The target is a DUF2383 domain-containing protein from Gemmatimonadota, and the sequence here may be one domain of it. Its binding site is a largely helical surface where nonpolar side chains lie among charged ones, many of them acidic.

Target sequence: MTSAVQDVKSRIDAIEQSYEFFLAYAAQGLTTDEGAKSGADLRDFLAKMEGALDGLAEAVEEAVGPAEPEAPWREMVDVVRADAGAALAAIRLVSAQAGVSSRLIDNLNANIHLRALLTDLFLVDELVG

Starting design, a 68-residue minibinder: QSMFDPTPEGIELFRKSLIKAKKRRGNRENFKANLEILFKIQKRRLIKKGLSLEPLEEIDKELKAMDQ

Structure prediction before any mutation:
């Protein structure tokens, strides 16, 4: 496994770990993350998700390299770029809020762009490396 | 311990976490969308380890039975 492939796999793991935490947080019924036992962890996982999404398409492009099949992979990298960018916008909006409720995270979890990205990555994870 | 670990302990945590979430969120469309993704993550990890998907089928049946 190349270091570029390992980077993609690590980013996918980070995204999935953050999604797992968001499910747990959404179920807690909190009105804010401020002063909540899980609030610091929520902010850590939002940052982890943002870090994994930022530059994700470029990481996939590097892991695939000039190899094959060129055109379909180029198209898939473009799909990942668009979906990761849209998901990042949602993550950044949530992270910018002074208080992050369980309801807000429930809505984030349902965001179509985040879900689209997760399903893109099922294909990428299967085929890369 | 992650709910996505392809181990008996991870699968039990997966089951418990989803049942708890369903009790709180019911049949909301947001939760249904989340379930599809969560099942796919765990399924992929079981397949990578060559493990049976039967435990996930049983959990799915359990969650659907809660709709009654």
């Amino acid at each position: 496994m190349t270091s570029a492939v390992q980077d993609v796999k690590s980013r996918i793991d980070a995204i999935e770990q953050s999604y797992e935490f968001f499910l747990a947080y959404a179920a807690q019924g909190l009105t804010t993350d401020e002063g909540a036992k899980s609030g610091a962890d929520l902010r850590d996982f939002l940052a982890k998700m943002e870090g994994a999404l930022d530059g994700l398409a470029e990481a996939v492009e590097e892991a695939v390299g000039p190899a094959e099949p060129e055109a379909p992979w180029r198209e898939m990298v473009d799909v990942v770029r668009a979906d990761a960018g849209a998901a990042l916008a949602a993550i950044r909006l949530v992270s910018a809020q002074a208080g992050v409720s369980s309801r807000l995270i429930d809505n984030l979890n349902a965001n179509i762009h985040l879900r689209a990205l997760l399903t893109d990555l099922f294909l990428v994870d299967e085929l890369v490396g | 311990q992650s709910m996505f670990d392809p181990t008996p302990e991870g699968i039990e945590l997966f089951r418990k976490s989803l049942i708890k979430a369903k009790k709180r969120r019911g049949n909301r469309e947001n939760f249904k969308a989340n379930l599809e993704i969560l099942f796919k993550i765990q399924k992929r990890r079981l397949i990578k380890k060559g493990l049976s998907l039967e435990p996930l089928e049983e959990i799915d049946k359990e969650l659907k039975a809660m709709d009654q």

All structures and binding outcomes here are computed, not measured. Each trial mutates the best design so far, called the parent.

## Trial 1: F4S

F4, in the binder's N-terminal loop, rests against target E20. Relative to the parent, F4S is predicted to make a far better binder, and it is carried forward. S4 hydrogen-bonds to E20, while binder S2 and M3 lose their hydrogen bonds to it. Helix 1 also gains packing against target L23, A24 and A27. A small hydroxyl group probably suits the carboxylate better than a bulky ring does.

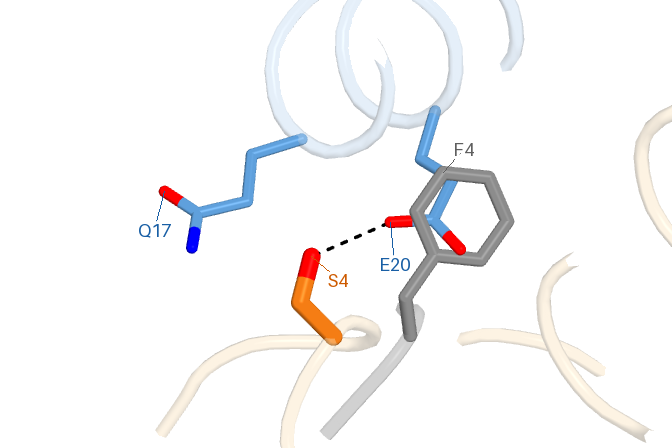
F4S near target Q17 and E20, with the old binder laid onto the new pose, the old side chain gray, the new one orange and target residues blue. Dashes in these pictures mark polar contacts in a single prediction; the text goes by what most predictions agree on, which may be fewer bonds.

## Trial 2: R44W and K48N

In binder helix 2, R44 touches target F122 and forms salt bridges with D125 and E126, while K48 also pairs with D125. R44W with K48N renders the binder far less potent in the prediction, so the parent stays. Neither new residue holds a steady contact. Removing two positive charges beside an acidic patch is the likely cost.

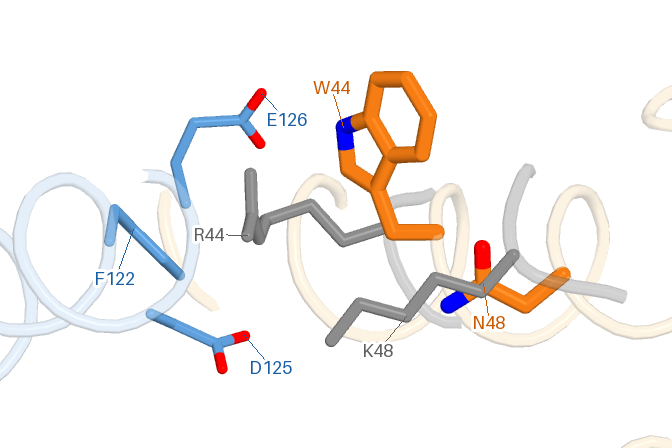
R44W and K48N near target F122, D125 and E126.

## Trial 3: N30D and L38V

In helix 2, N30 touches target A110 and hydrogen-bonds to R115, and L38 lies against target Y19, E20 and L23. Our model estimates that N30D with L38V boosts binding, and both join the parent. D30 loses the hydrogen bond but still touches A110, and V38 keeps leucine's partners. Binder R28 and R45 gain salt bridges to target D106 and D13, respectively. The helix may sit better, though neither mutation can be credited alone.

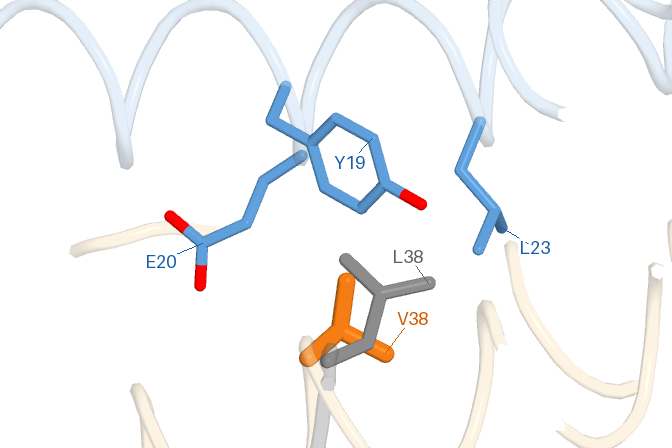
L38V beside target Y19, E20 and L23.

## Trial 4: R24K and Q42Y

R24 in helix 1 leans on target A27, and Q42 in helix 2 hydrogen-bonds to target E20. Together, R24K and Q42Y make a far poorer predicted binder and are dropped. K24 only grazes target Q28 and G29, while Y42 touches E20 without the hydrogen bond. Either loss could explain the result.

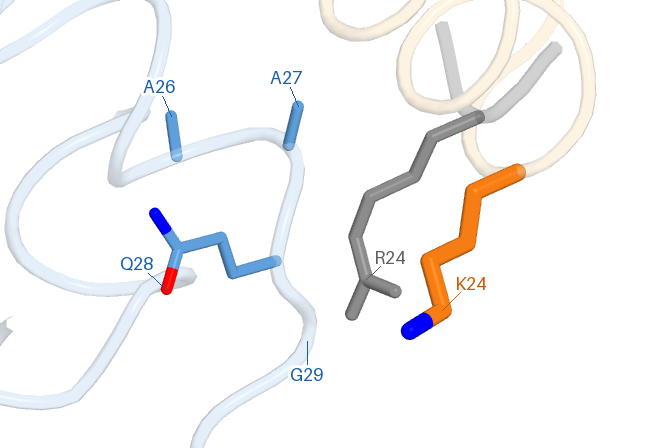
R24K near target A26, A27, Q28 and G29.

## Trial 5: A21F and I41N

A21 in helix 1 lightly brushes target L23 and A27, while I41 in helix 2 sits against target E16 and F122. A21F with I41N is expected to render the binder far less potent, and the parent stands. The model cannot place this variant reliably, so its contacts are unknown. Crowding at position 21 and lost nonpolar packing at position 41 are both plausible causes.

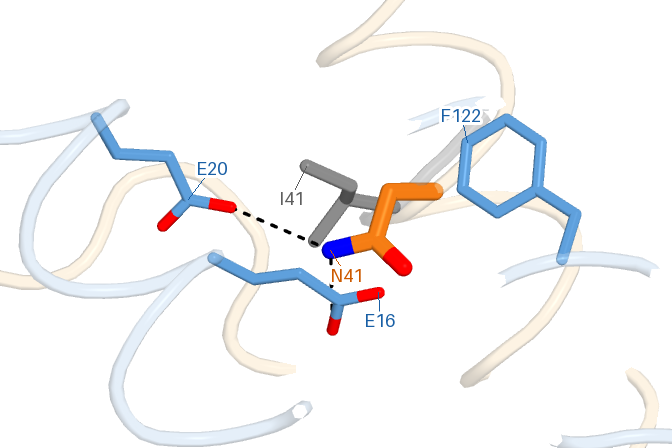
I41N with target E16, E20 and F122.

## Trial 6: M3R and K20E

Binder loop residue M3 contacts target E20 and A24, and K20 in helix 1 contacts target A27. Our model estimates that M3R with K20E sharply diminishes binding, so neither is kept. R3 lies against target D13, the new glutamate scarcely reaches A27, and binder S4 switches its hydrogen bond from target E20 to Q17. A displaced loop may be responsible, though weaker helix 1 packing could contribute.

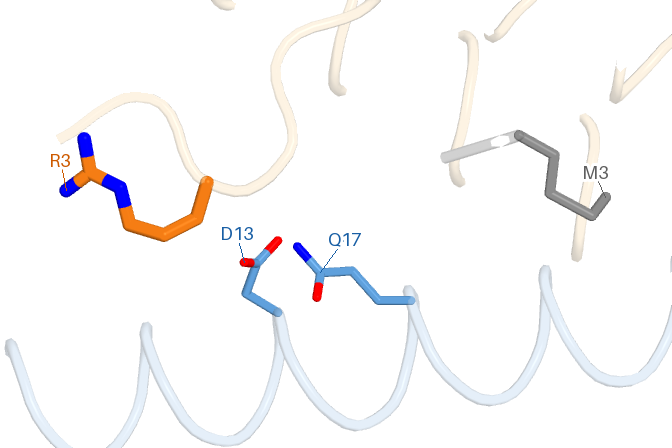
M3R near target D13 and Q17, with the old binder laid onto the new pose.

## Trial 7: M3P

M3P changes only the methionine that lies against target E20 and A24. Relative to the parent, it makes a far poorer binder in the model and is set aside. P3 has no stable contact, and binder S4 loses its hydrogen bond to target E20. Proline is short and restricts the backbone, so it probably both removes packing and alters how the loop presents S4.

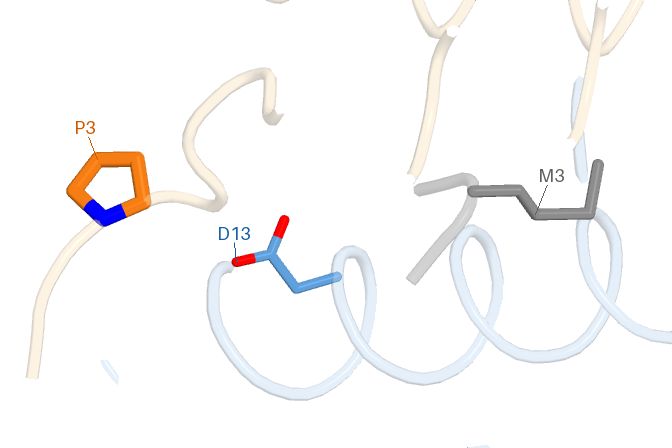
M3P near target D13, with the old binder laid onto the new pose.

## Trial 8: L18E

L18 in helix 1 meets target L23. L18E is predicted to render the binder less potent, so leucine stays. E18 makes no lasting contact, and binder S17 loses its packing against target A24. A carboxylate is costly to remove from water, which likely makes it a poor partner for the target's leucine.

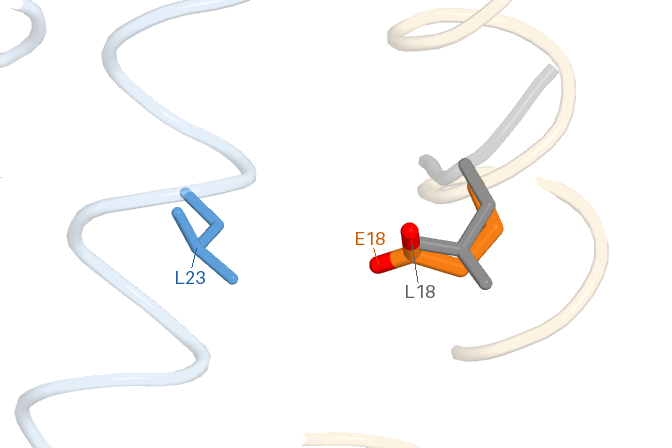
L18E near target L23.

## Trial 9: R28L and V38A

R28, in the loop between the binder's helices, pairs with target D106, and V38 rests on target Y19, E20 and L23. Our model estimates that R28L with V38A diminishes binding, and the parent is unchanged. L28 loses the salt bridge, while A38 only skims Y19 and L23. Lost charge pairing and thinner packing may both matter.

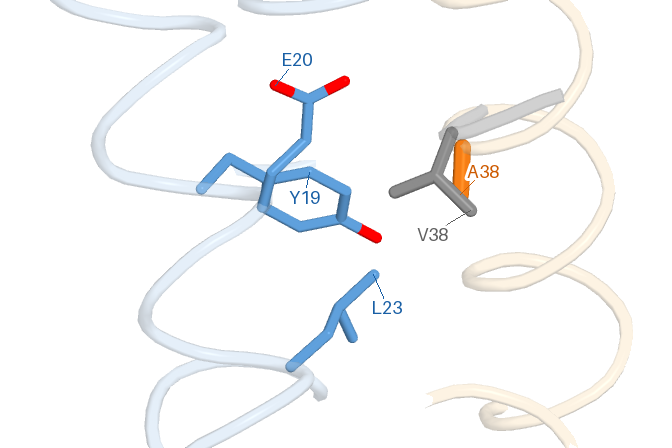
V38A beside target Y19, E20 and L23.

## Trial 10: A21G and D30H

Binder A21 just reaches target L23 and A27, and binder D30 touches target A110. A21G with D30H makes a binder predicted to be about equivalent to the parent, which is retained. G21 grazes A27, while H30 keeps the A110 contact and adds a hydrogen bond to target D106. Both positions may tolerate these changes, or the new bond may offset glycine's tendency to loosen a helix.

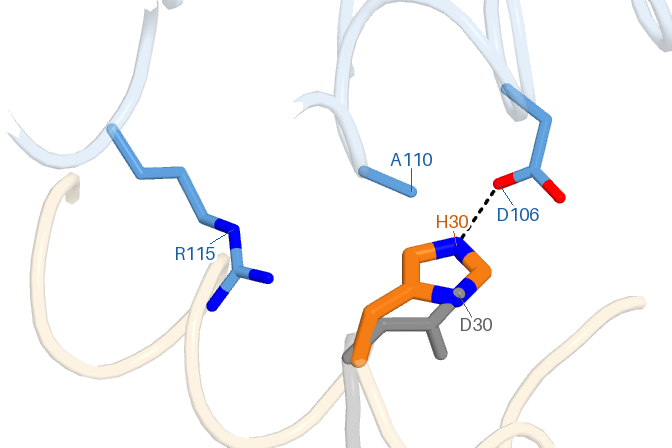
D30H near target D106, A110 and R115.

## Trial 11: S17Y and R24I

In helix 1, S17 contacts target A24 and R24 contacts target A27. S17Y with R24I renders the modelled binder neither more nor less potent, and the pair is not adopted. Both new side chains keep the same partners. Target alanines offer mainly a small nonpolar surface, which quite different side chains can apparently cover.

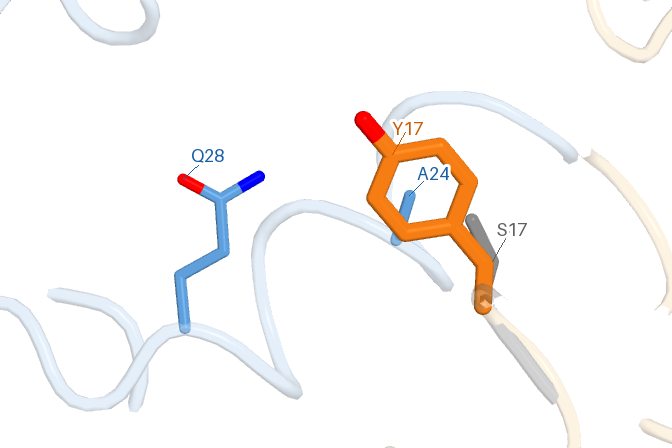
S17Y near target A24 and Q28.

## Trial 12: A21L

A21L enlarges the helix 1 alanine that brushes target L23 and A27. Our model estimates that it diminishes binding, so alanine remains. L21 presses against target L23, A26 and A27, but binder S17 and R24 lose packing and R28 loses its salt bridge to target D106. The extra bulk probably displaces its neighbors, so a residue can gain contacts while the interface as a whole suffers.

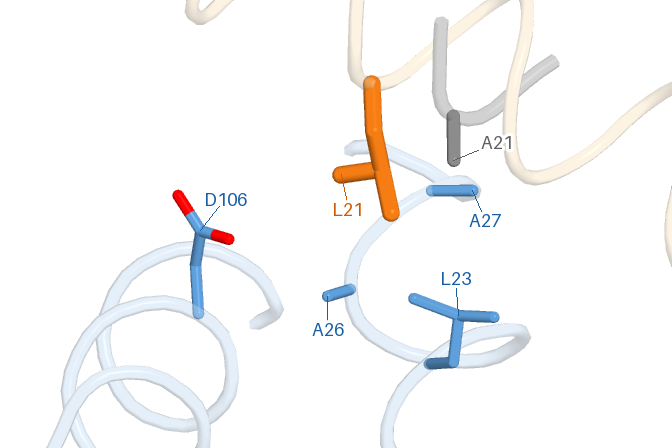
A21L among target L23, A26, A27 and D106.

## Trial 13: N34S and I37W

In helix 2, N34 hydrogen-bonds to target Y19 and touches N109, while I37 nestles against target Y19, R115 and L118. Relative to the parent, N34S with I37W makes a far poorer predicted binder and is discarded. S34 keeps the hydrogen bond but loses N109, and W37 extends to target T119 and F122. Binder S17, L18 and K20 all lose packing. The large ring may tilt helix 1 away, although the serine could share the blame.

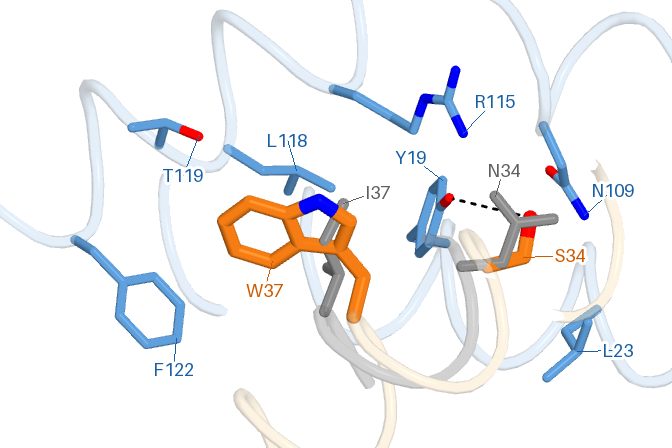
I37W and N34S among target Y19, N109, R115, L118, T119 and F122.

## Trial 14: R25F

R25 in helix 1 lies against target D106 and forms a salt bridge with it. R25F is predicted to render the binder more potent, and this variant becomes the parent. F25 still touches D106 and also covers target A26 and A27, while binder F31 and N34 gain packing on target L23. Burying these nonpolar surfaces likely outweighs the lost salt bridge, especially as binder R28 still pairs with D106.

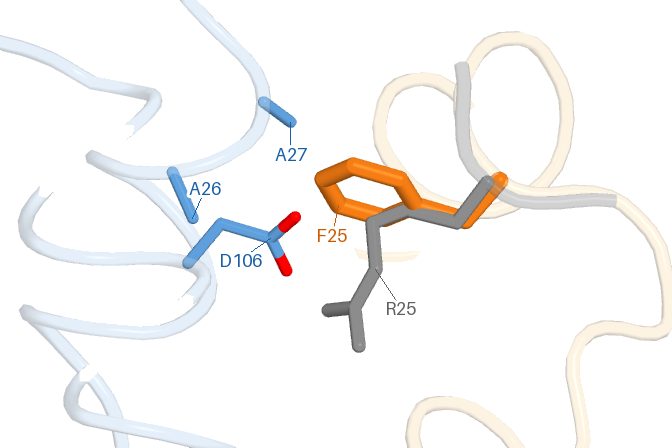
R25F beside target A26, A27 and D106.

## Trial 15: F25L and K40D

Binder F25 spans target A26, A27 and D106, and K40 in helix 2 lies along target F122. Our model estimates that F25L with K40D weakens binding, so both are left behind. L25 retains the alanines but loses D106, while D40 still touches F122. The cause may be leucine's smaller surface, a new negative charge facing an acidic target, or both.

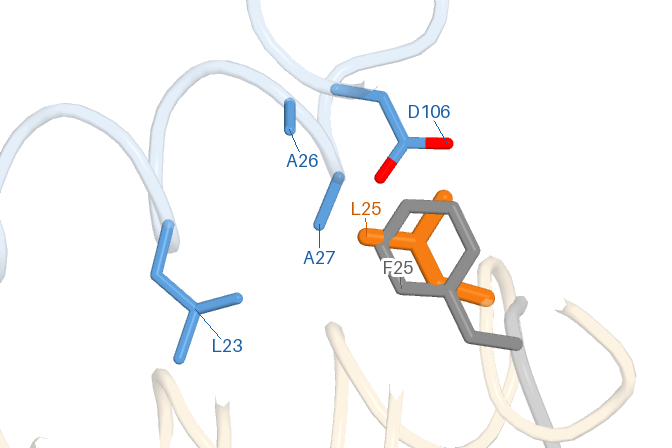
F25L near target L23, A26, A27 and D106.

## Trial 16: K48G

K48 in helix 2 forms a salt bridge with target D125 but also sits near the positive target K9. K48G makes an essentially equivalent binder in the prediction, and the parent keeps its lysine. G48 has no steady partner. Losing an attraction and a repulsion together may leave little net change.

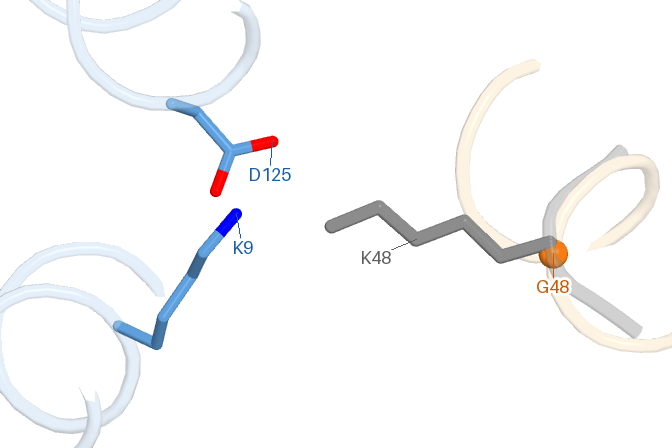
K48G near target K9 and D125.

## Trial 17: R44E

R44 in helix 2 forms salt bridges with target E16 and D125. R44E is computed to render the binder far less potent and is rejected. E44 holds no stable contact, probably because those carboxylates repel it. Since removing the K48 side chain changes little, this also suggests that the mutation at position 44 is the main cost in trial 2.

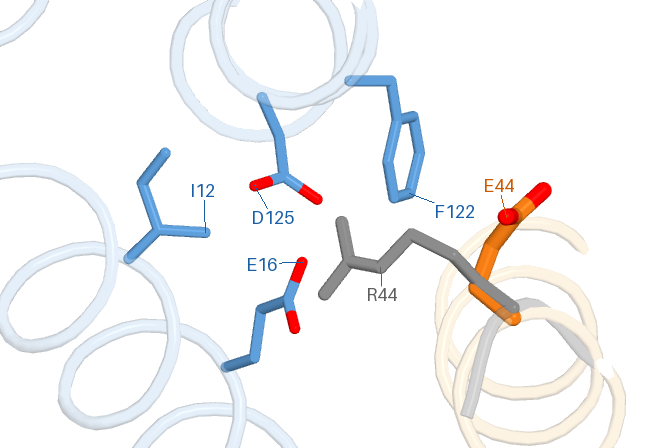
R44E near target I12, E16, F122 and D125.

## The final design and what the target wants

The best design overall carries F4S, R25F, N30D and L38V. It is predicted to bind far better than the start, and its interface is modelled with confidence.

Final sequence: QSMSDPTPEGIELFRKSLIKAKKRFGNREDFKANLEIVFKIQKRRLIKKGLSLEPLEEIDKELKAMDQ

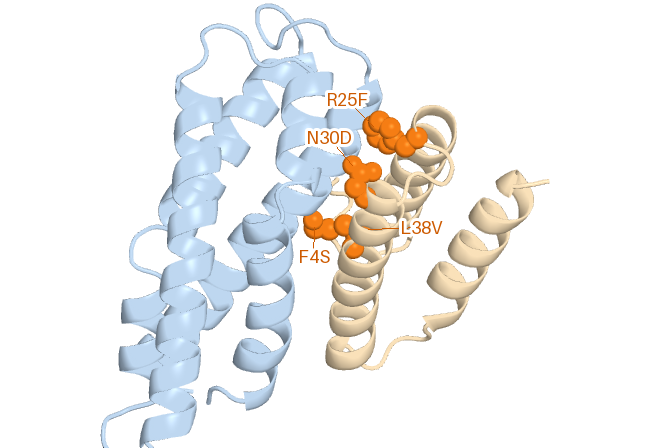
The whole final complex, with the target pale blue, the binder pale orange and side chains that differ from the start as orange spheres.

The predictions favor a nonpolar center with polar contacts around it. On binder helix 2, medium-sized I37, V38 and I41 cover target Y19, L23, L118 and F122, while N34 and Q42 hydrogen-bond to target Y19 and E20. These positions change only in paired mutations, so their individual weights are uncertain. The evidence is more direct for arginine at position 44, facing target E16 and D125, whereas binder K48 appears dispensable.

On helix 1, the predictions favor phenylalanine at position 25 over target A26 and A27, a nonpolar residue at 18 and a small one at 21. In the N-terminal loop, they favor methionine at 3 and serine at 4, both engaging target E20.

The changes to avoid, by these predictions, are glutamate at binder position 18 or 44, proline at 3, and added bulk at 21 and possibly 37. A larger side chain appears to pay only where the rest of the interface can accommodate it.